Biochemist: The target is a plasmid stabilization system protein from the Bacteroidota/Chlorobiota group.

Target sequence: MRKIILSKRASKRLEKLLEYLEFEWSFKVKNDFIKQLDKSLKRIQKYPESCEQTRFVKGLHMLVVTKQTSLFYQFDSETITIVTLFDNRMNPDTLKKETA

Starting nanobody, numbered sequentially along the chain: QVQLVETGGGLVQPGGSLRLSCTASGFTFSRKSMNWVRQAPGKGLEWLSGISSDGRYTYYADSVKGRFTISRDNAKNTLYLQMNSLQPDDTAVYFCAKDFVYRPSGQLLELGAIWGQGTQVTVSS

The predicted pose of the binder on its target:
Amino acid sequence: MRKIILSKRASKRLEKLLEYLEFEWSFKVKNDFIKQLDKSLKRIQKYPESCEQTRFVKGLHMLVVTKQTSLFYQFDSETITIVTLFDNRMNPDTLKKETA
Amino acid sequence: QVQLVETGGGLVQPGGSLRLSCTASGFTFSRKSMNWVRQAPGKGLEWLSGISSDGRYTYYADSVKGRFTISRDNAKNTLYLQMNSLQPDDTAVYFCAKDFVYRPSGQLLELGAIWGQGTQVTVSS
């Protein structure tokens, strides 16, 4: 299976999201998200082409993790690179800046 | 700047116990979940245990469950790992880590993880 690598931007946003979920909601909400994230990441590690490409950037795919959270990734034969993520609860305007 | 300093390692006999400490500075410790990881000679990084920001929830890798106990004291900005029933294959450098996610599938996500210089634990028969 391909290795998952997070960009610096994706890492910061995921760290902030996990902190937000635990602190502002609960540990259970955070843990449930991690379970869904893990399931979604396993799917694209096996079938990286299964998610549709965005219209913004060629080769950039969108993985919907939950109703609130989507990941944006690129891949090659060995790796999947998570370029960024977007969560409706945090900052709806940042997606365009990060994927440009 | 973020700093994590691990202490409490040493040489112990099989079956022995050690308590590791990790002192944190440069961030709001009480808002962050924390982890212990280790690296044995010539091996990759192994996640051992995690704890929620308020300390109410703990998790363990199967390899250490029942022998290791993670805890934290948010007033002292300190993370602990109590290690009992140590065996030679527990020999490693032990690190506390911030910004680490353990996936239930057994894979790790490093979120720009920060860890200290580590503390050596050696279990010799």
């Amino acid at each position: 299976m391909r290795k998952i690598i997070l960009s610096k931007r994706a890492s910061k946003r995921l760290e902030k999201l996990l902190e937000y979920l635990e602190f502002e909601w609960s540990f259970k909400v955070k843990n449930d998200f991690i379970k869904q994230l893990d399931k979604s990441l396993k799917r694209i590690q096996k079938y990286p082409e299964s998610c549709e490409q965005t219209r913004f950037v060629k080769g950039l795919h969108m993985l919907v993790v939950t109703k609130q959270t989507s990941l944006f990734y690129q891949f090659d034969s060995e790796t999947i690179t998570i370029v960024t993520l977007f969560d409706n609860r945090m900052n709806p305007d940042t997606l365009k800046k990060e994927t440009a | 700047q973020v700093q994590l300093v691990e202490t409490g390692g040493g040489l112990v006999q099989p079956g022995g116990s050690l308590r590791l400490s990790c002192t944190a500075s440069g961030f709001t410790f009480s808002r962050k979940s924390m982890n212990w990881v280790r690296q044995a000679p010539g091996k990759g990084l192994e996640w051992l245990s995690g704890i929620s920001s308020d300390g109410r929830y703990t998790y363990y890798a199967d390899s250490v469950k029942g022998r290791f106990t993670i805890s934290r004291d948010n007033a002292k900005n300190t993370l602990y790992l109590q290690m009992n029933s140590l065996q030679p294959d527990d020999t490693a450098v032990y690190f506390c880590a911030k910004d680490f996610v353990y996936r239930p599938s057994g894979q790790l996500l490093e979120l720009g993880a920060i860890w200290g210089q580590g503390t050596q634990v050696t279990v010799s028969s």

Structural biologist: All structures and outcomes here are computed predictions, with no experimental confirmation.

Biochemist: The binder's S53, in CDR2, hydrogen bonds to target E22 through both backbone and side chain. Is S53->G an upgrade over the starting design?

Structural biologist: No, it's predicted to be a sideways move. Glycine keeps the backbone bond to E22, so the hydroxyl's bond seems to add little. The starting design remains the parent.

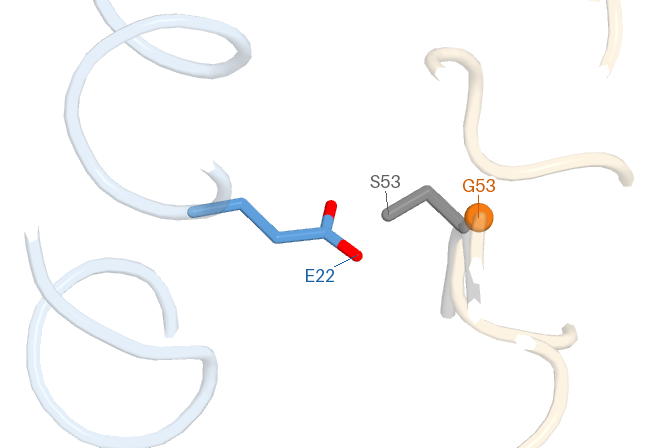
S53->G beside target E22, with the old side chain in gray, the new one in orange and target residues in blue. In every panel, a dashed line is a polar contact in that particular model; the discussion ignores those that don't recur across predictions.

Biochemist: In CDR3, R103 lies against target D38 and L41, forming a salt bridge with D38 and a hydrogen bond with Q45. Say what R103->G does to the interaction.

Structural biologist: It loosens the predicted interaction, so we keep the parent. The variant can't be placed reliably on the target. Removing the whole side chain probably costs packing and may make the loop too flexible.

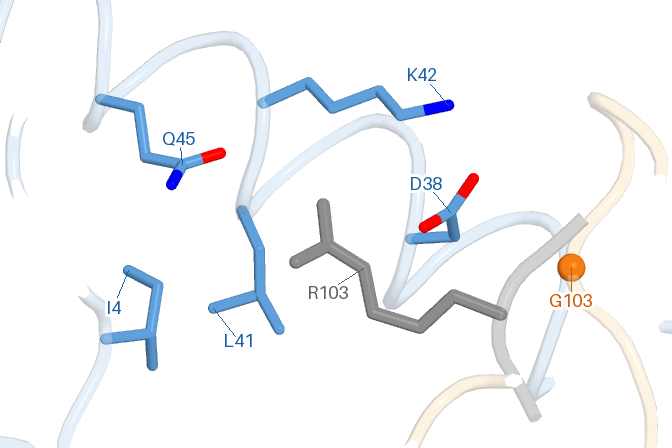
R103->G with target I4, D38, L41, K42 and Q45.

Biochemist: Y102, in CDR3, only grazes target I34. Does the Y102->L variant bind more tightly or more loosely than the parent?

Structural biologist: Neither; it's predicted to bind about as well, and isn't kept. Leucine also just grazes I34, suggesting that the ring matters little. Binder S105 and L109 lose their packing against target K42 and L41, respectively, without evident cost.

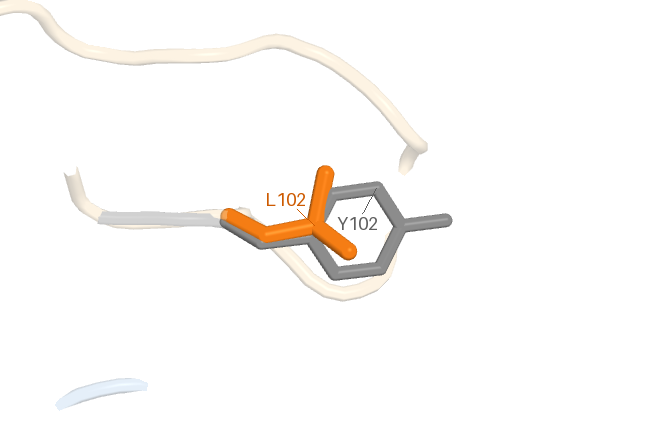
Y102->L, with no target residue close enough to draw.

Biochemist: Y59, in CDR2, rests against target F27. Will Y59->L let the binder engage more strongly?

Structural biologist: No, about as strongly in the prediction, so the parent stands. Leucine rests against F27 too, which suggests that a nonaromatic hydrophobic side chain can supply this contact.

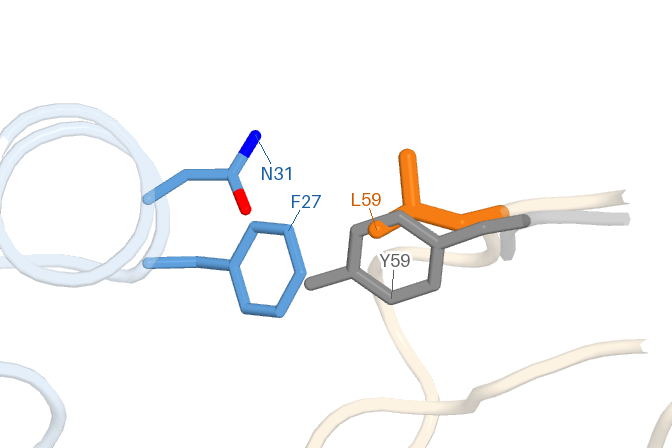
Y59->L with target F27 and N31.

Biochemist: E110, in CDR3, just brushes target S11. If I introduce E110->N, does binding go down?

Structural biologist: No, predicted binding goes up, and this variant becomes the parent. Asparagine brushes target L6 and S11. Elsewhere, binder S53 gains packing against target F23, while binder D99 stops pressing on target E15. Shedding a negative charge near an acidic stretch of helix might help, but such faint contacts don't establish the cause.

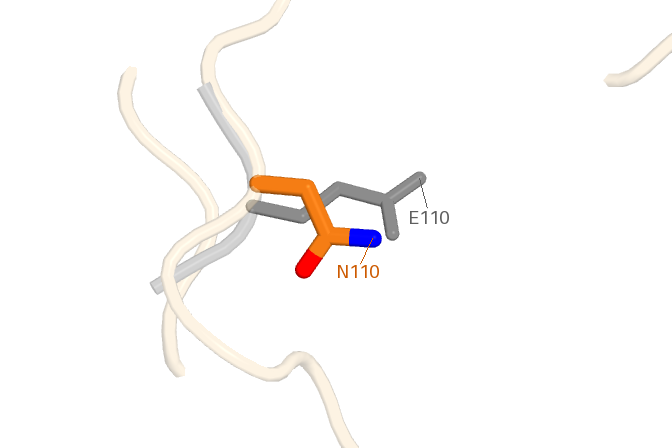
E110->N, with no target residue near enough to show.

Biochemist: Now N110 skims target L6 and S11. Gain, loss or no change from N110->M?

Structural biologist: A predicted loss, so asparagine stays. Methionine skims only S11. Binder K98 gains a salt bridge with target E15, but binder D99 again presses on that glutamate. Crowding the two acids may be costly, or a short polar residue may suit the loop better.

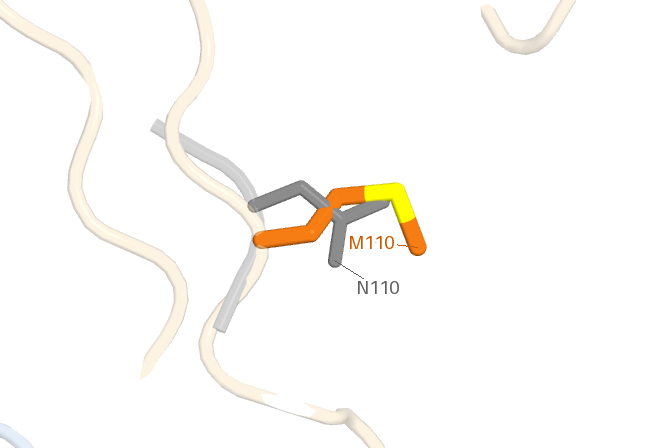
N110->M, with no target residue within drawing distance.

Biochemist: In CDR3, R103 contacts target D38 and L41, P104 sits against D38, and L109 against target I4 and L41. Are R103->L, P104->I and L109->I together an upgrade?

Structural biologist: No, they're a large predicted downgrade, and the parent is unchanged. No dependable binding pose emerges, so there are no new contacts to read. Losing proline's rigidity or adding branched isoleucines could distort the loop, but this variant can't separate the three mutations.

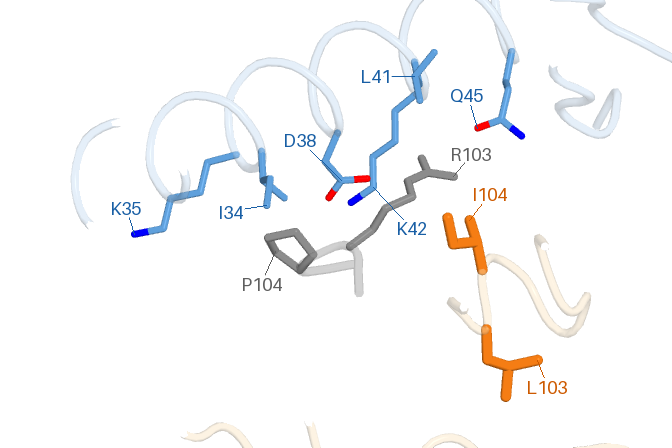
P104->I and R103->L laid onto the parent's pose, with target I34, K35, D38, L41, K42 and Q45.

Biochemist: Say what R103->L does alone, given the arginine's packing against target D38 and L41 and its salt bridge with D38.

Structural biologist: It greatly tightens the predicted interaction, giving a new parent. Leucine lies against D38 with no salt bridge, and binder L111 gains contact with target L6. A compact hydrophobic side chain may seat the loop better than arginine does. It also implicates P104->I, L109->I or both in the previous result.

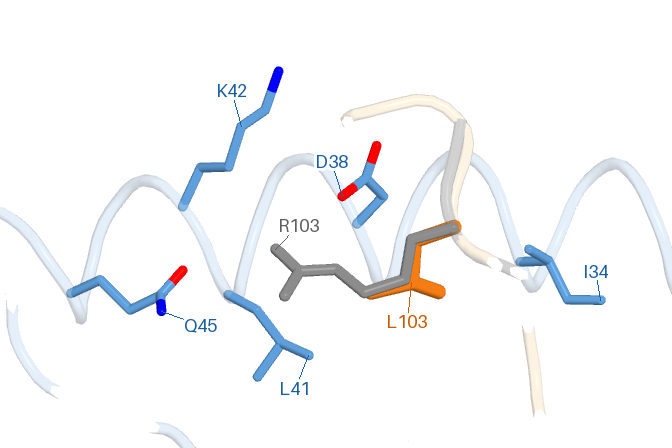
R103->L with target I34, D38, L41, K42 and Q45.

Biochemist: S53 hydrogen bonds to target E22. In CDR3, D99 sits near the like charge of target E15, and G112 hardly reaches target S11. With S53->T, D99->G and G112->L, does the variant bind more tightly or more loosely?

Structural biologist: More tightly, by prediction, and all three carry forward. Threonine hydrogen bonds to E22 and packs against it and target F23. G99 makes no stable contact, but the repulsion is gone and binder K98 pairs with E15. L112 lies across target K8, S11 and K12. Binder D54 is no longer near E22, and binder Y59 leaves target F27. Added packing and better charge matching both plausibly help, though no single mutation can take the credit.

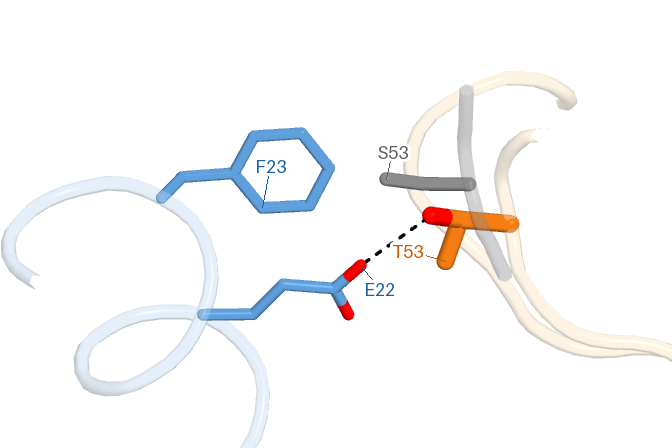
S53->T with target E22 and F23.

Biochemist: K32, in CDR1, forms salt bridges with target E15 and E19. N110 brushes target L6 and S11, and L112 covers target K8, S11 and K12. Will K32->Y, N110->Q and L112->G let the binder engage more strongly?

Structural biologist: No, less strongly in the prediction, so none is kept. Tyrosine rests on E15 with neither salt bridge, Q110 and G112 merely graze S11, and binder L109 loses contact with target L6. The lost charge pairs and lost packing could each contribute.

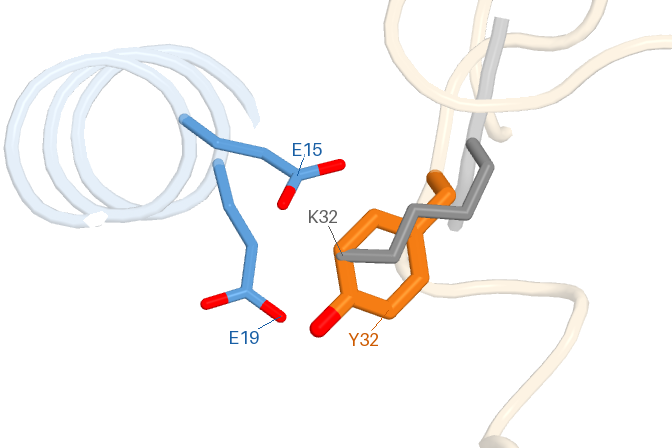
K32->Y with target E15 and E19.

Biochemist: S105, in CDR3, hydrogen bonds to target D38 through backbone and side chain, and leans on target K42. If I introduce S105->K, does binding go down?

Structural biologist: Yes, predicted binding drops, and serine stays. Lysine keeps the backbone bond and lies against D38 and K42, but the side-chain bond is gone and no salt bridge replaces it. A small hydroxyl probably fits D38 better than a long, positive side chain that also sits beside K42.

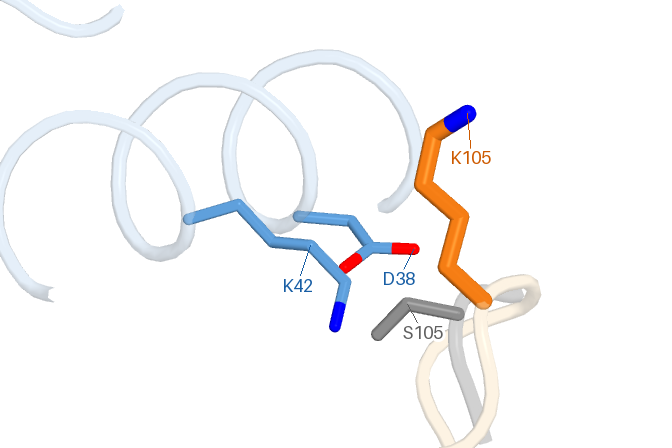
S105->K with target D38 and K42.

Biochemist: T53 contacts target E22 and F23, N110 skims target L6 and S11, and L112 spans target K8, S11 and K12. Is combining T53->G, N110->M and L112->G an upgrade?

Structural biologist: No, it's a predicted downgrade, so the parent holds. G53 has only a backbone bond to E22, M110 remains peripheral, and G112 scarcely meets S11. Both glycines give up packing, but N110->M was unfavorable alone, so their share of the loss is uncertain.

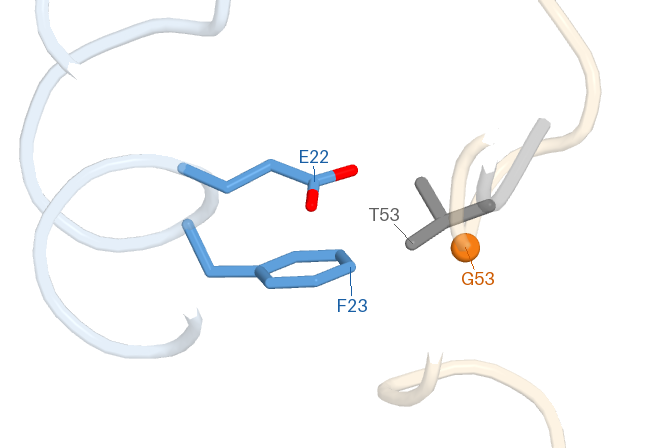
T53->G with target E22 and F23.

Biochemist: R31, in CDR1, lies against target E19 and F23 and forms a salt bridge with E19. Y57, in CDR2, rests on target F27, and N110 brushes target L6 and S11. Gain, loss or no change from R31->K, Y57->R and N110->V?

Structural biologist: A computed loss, and we keep the parent. Lysine retains F23 but loses E19, arginine still rests on F27, and valine makes the same faint contacts as asparagine. The cost could come from the missing salt bridge, the missing aromatic ring or a changed loop shape at 110.

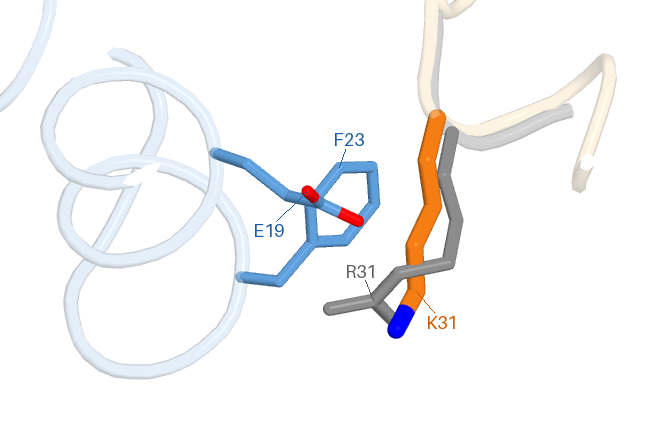
R31->K with target E19 and F23.

Biochemist: S30, in CDR1, grazes target F23. L109 nestles against target I4, L6 and L41, while N110 skims L6 and S11. Say what S30->R, L109->I and N110->Q do to the interaction.

Structural biologist: They loosen the modelled interaction and aren't adopted. R30 still only grazes F23, and Q110 only S11. Isoleucine keeps I4 but loses L6 and L41, and binder K32 loses its salt bridge with target E15. Leucine's shape may fit that hydrophobic patch better, although its effect isn't isolated.

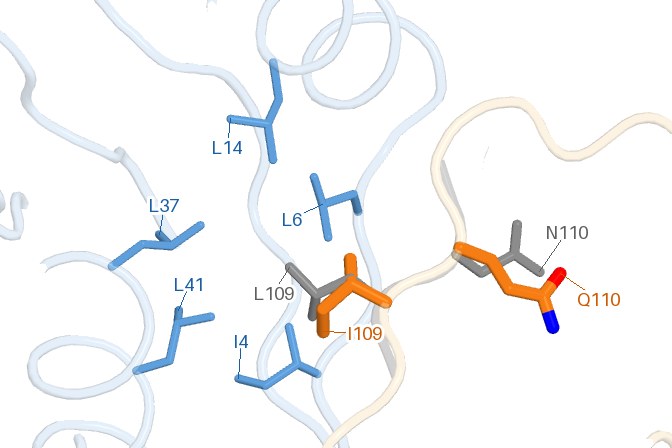
L109->I and N110->Q with target I4, L6, L14, L37 and L41.

Biochemist: S52 and R56, in CDR2, lightly touch target F27, and L103 lies against target D38. Does a variant with S52->Y, R56->W and L103->Y bind more tightly or more loosely?

Structural biologist: Far more loosely, according to the prediction, so the parent stays. The variant has no trustworthy placement on the target. Three bulky rings may be more than the interface can accommodate, but there are no contacts to show which matters.

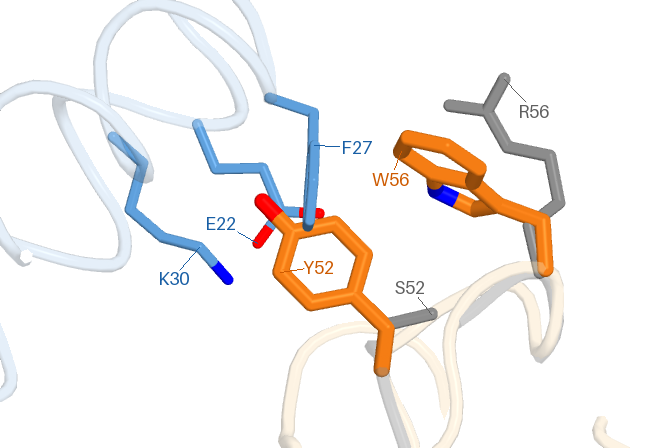
S52->Y and R56->W laid onto the parent's pose, with target E22, F27 and K30.

Biochemist: R31 has its salt bridge with target E19 and its packing against E19 and F23. Will R31->S let the binder engage more strongly?

Structural biologist: No, it's expected to engage about as strongly, and arginine is retained. Serine still meets F23, binder K32 gains packing against E19, and binder Y59 returns to target F27. The salt bridge from position 31 seems dispensable, perhaps because K32 also pairs with E19.

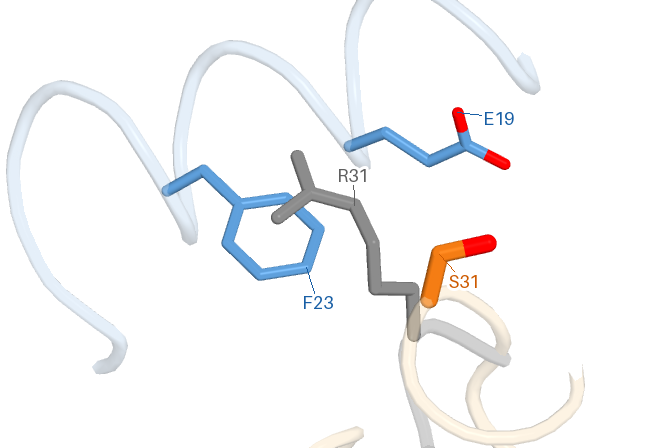
R31->S with target E19 and F23.

Biochemist: S105 holds target D38 by backbone and side-chain hydrogen bonds and touches target K42. If I introduce S105->P, does binding go down?

Structural biologist: Yes, predicted binding drops sharply, and serine stays. No reliable pose remains. Proline has neither a backbone amide hydrogen nor a hydroxyl to offer D38, and its ring may also bend the loop out of shape.

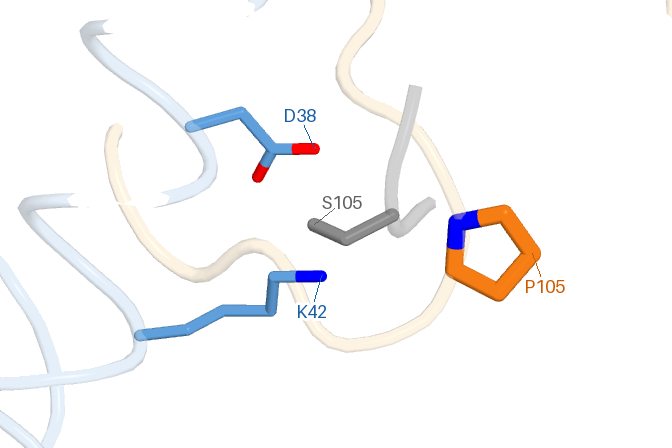
S105->P laid onto the parent's pose, with target D38 and K42.

Biochemist: Which design comes out best overall?

Structural biologist: The one carrying S53->T, D99->G, R103->L, E110->N and G112->L. It's predicted to bind far better than the start, with a confidently modelled interface.

Its sequence: QVQLVETGGGLVQPGGSLRLSCTASGFTFSRKSMNWVRQAPGKGLEWLSGISTDGRYTYYADSVKGRFTISRDNAKNTLYLQMNSLQPDDTAVYFCAKGFVYLPSGQLLNLLAIWGQGTQVTVSS

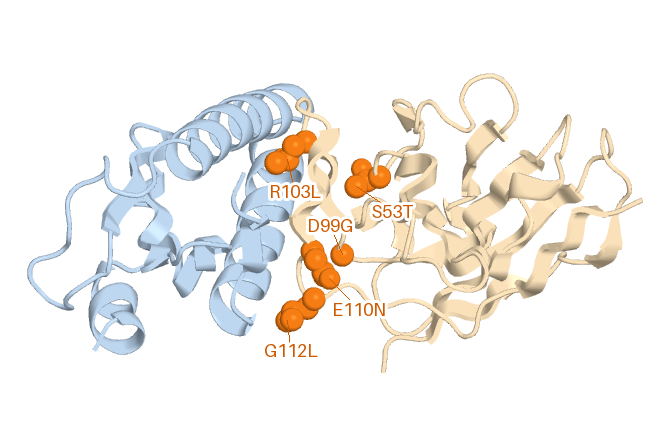
The whole final complex, with the target in pale blue, the binder in pale orange and side chains that differ from the start as orange spheres.

Biochemist: So what does this target want from a binder?

Structural biologist: The predictions favor a leucine-rich CDR3. L103 lies against target D38, L109 against I4, L6 and L41, L111 against L6, S11, L14 and E15, and L112 against K8, S11 and K12. Of these, only L103 has support from a single mutation. They also favor serine at 105 to hydrogen bond with D38, and asparagine at 110 despite its faint contacts. Binder P104 rests on D38 too, and binder Q107 hydrogen bonds to target Q45.

Opposite the target's acidic E15 and E19, the favored design has lysines at 32 and 98 and no acid at 99. Its T53 meets target E22 and F23, and its Y57 covers target F27. Binder positions 31, 59 and 102 look more tolerant.

The predictions argue against glycine at 103, lysine or especially proline at 105, and methionine at 110. With less certainty, because the mutations come in groups, they also disfavor isoleucine at 104 or 109, giving up K32 or L112, and bulky aromatics at 52, 56 and 103 together.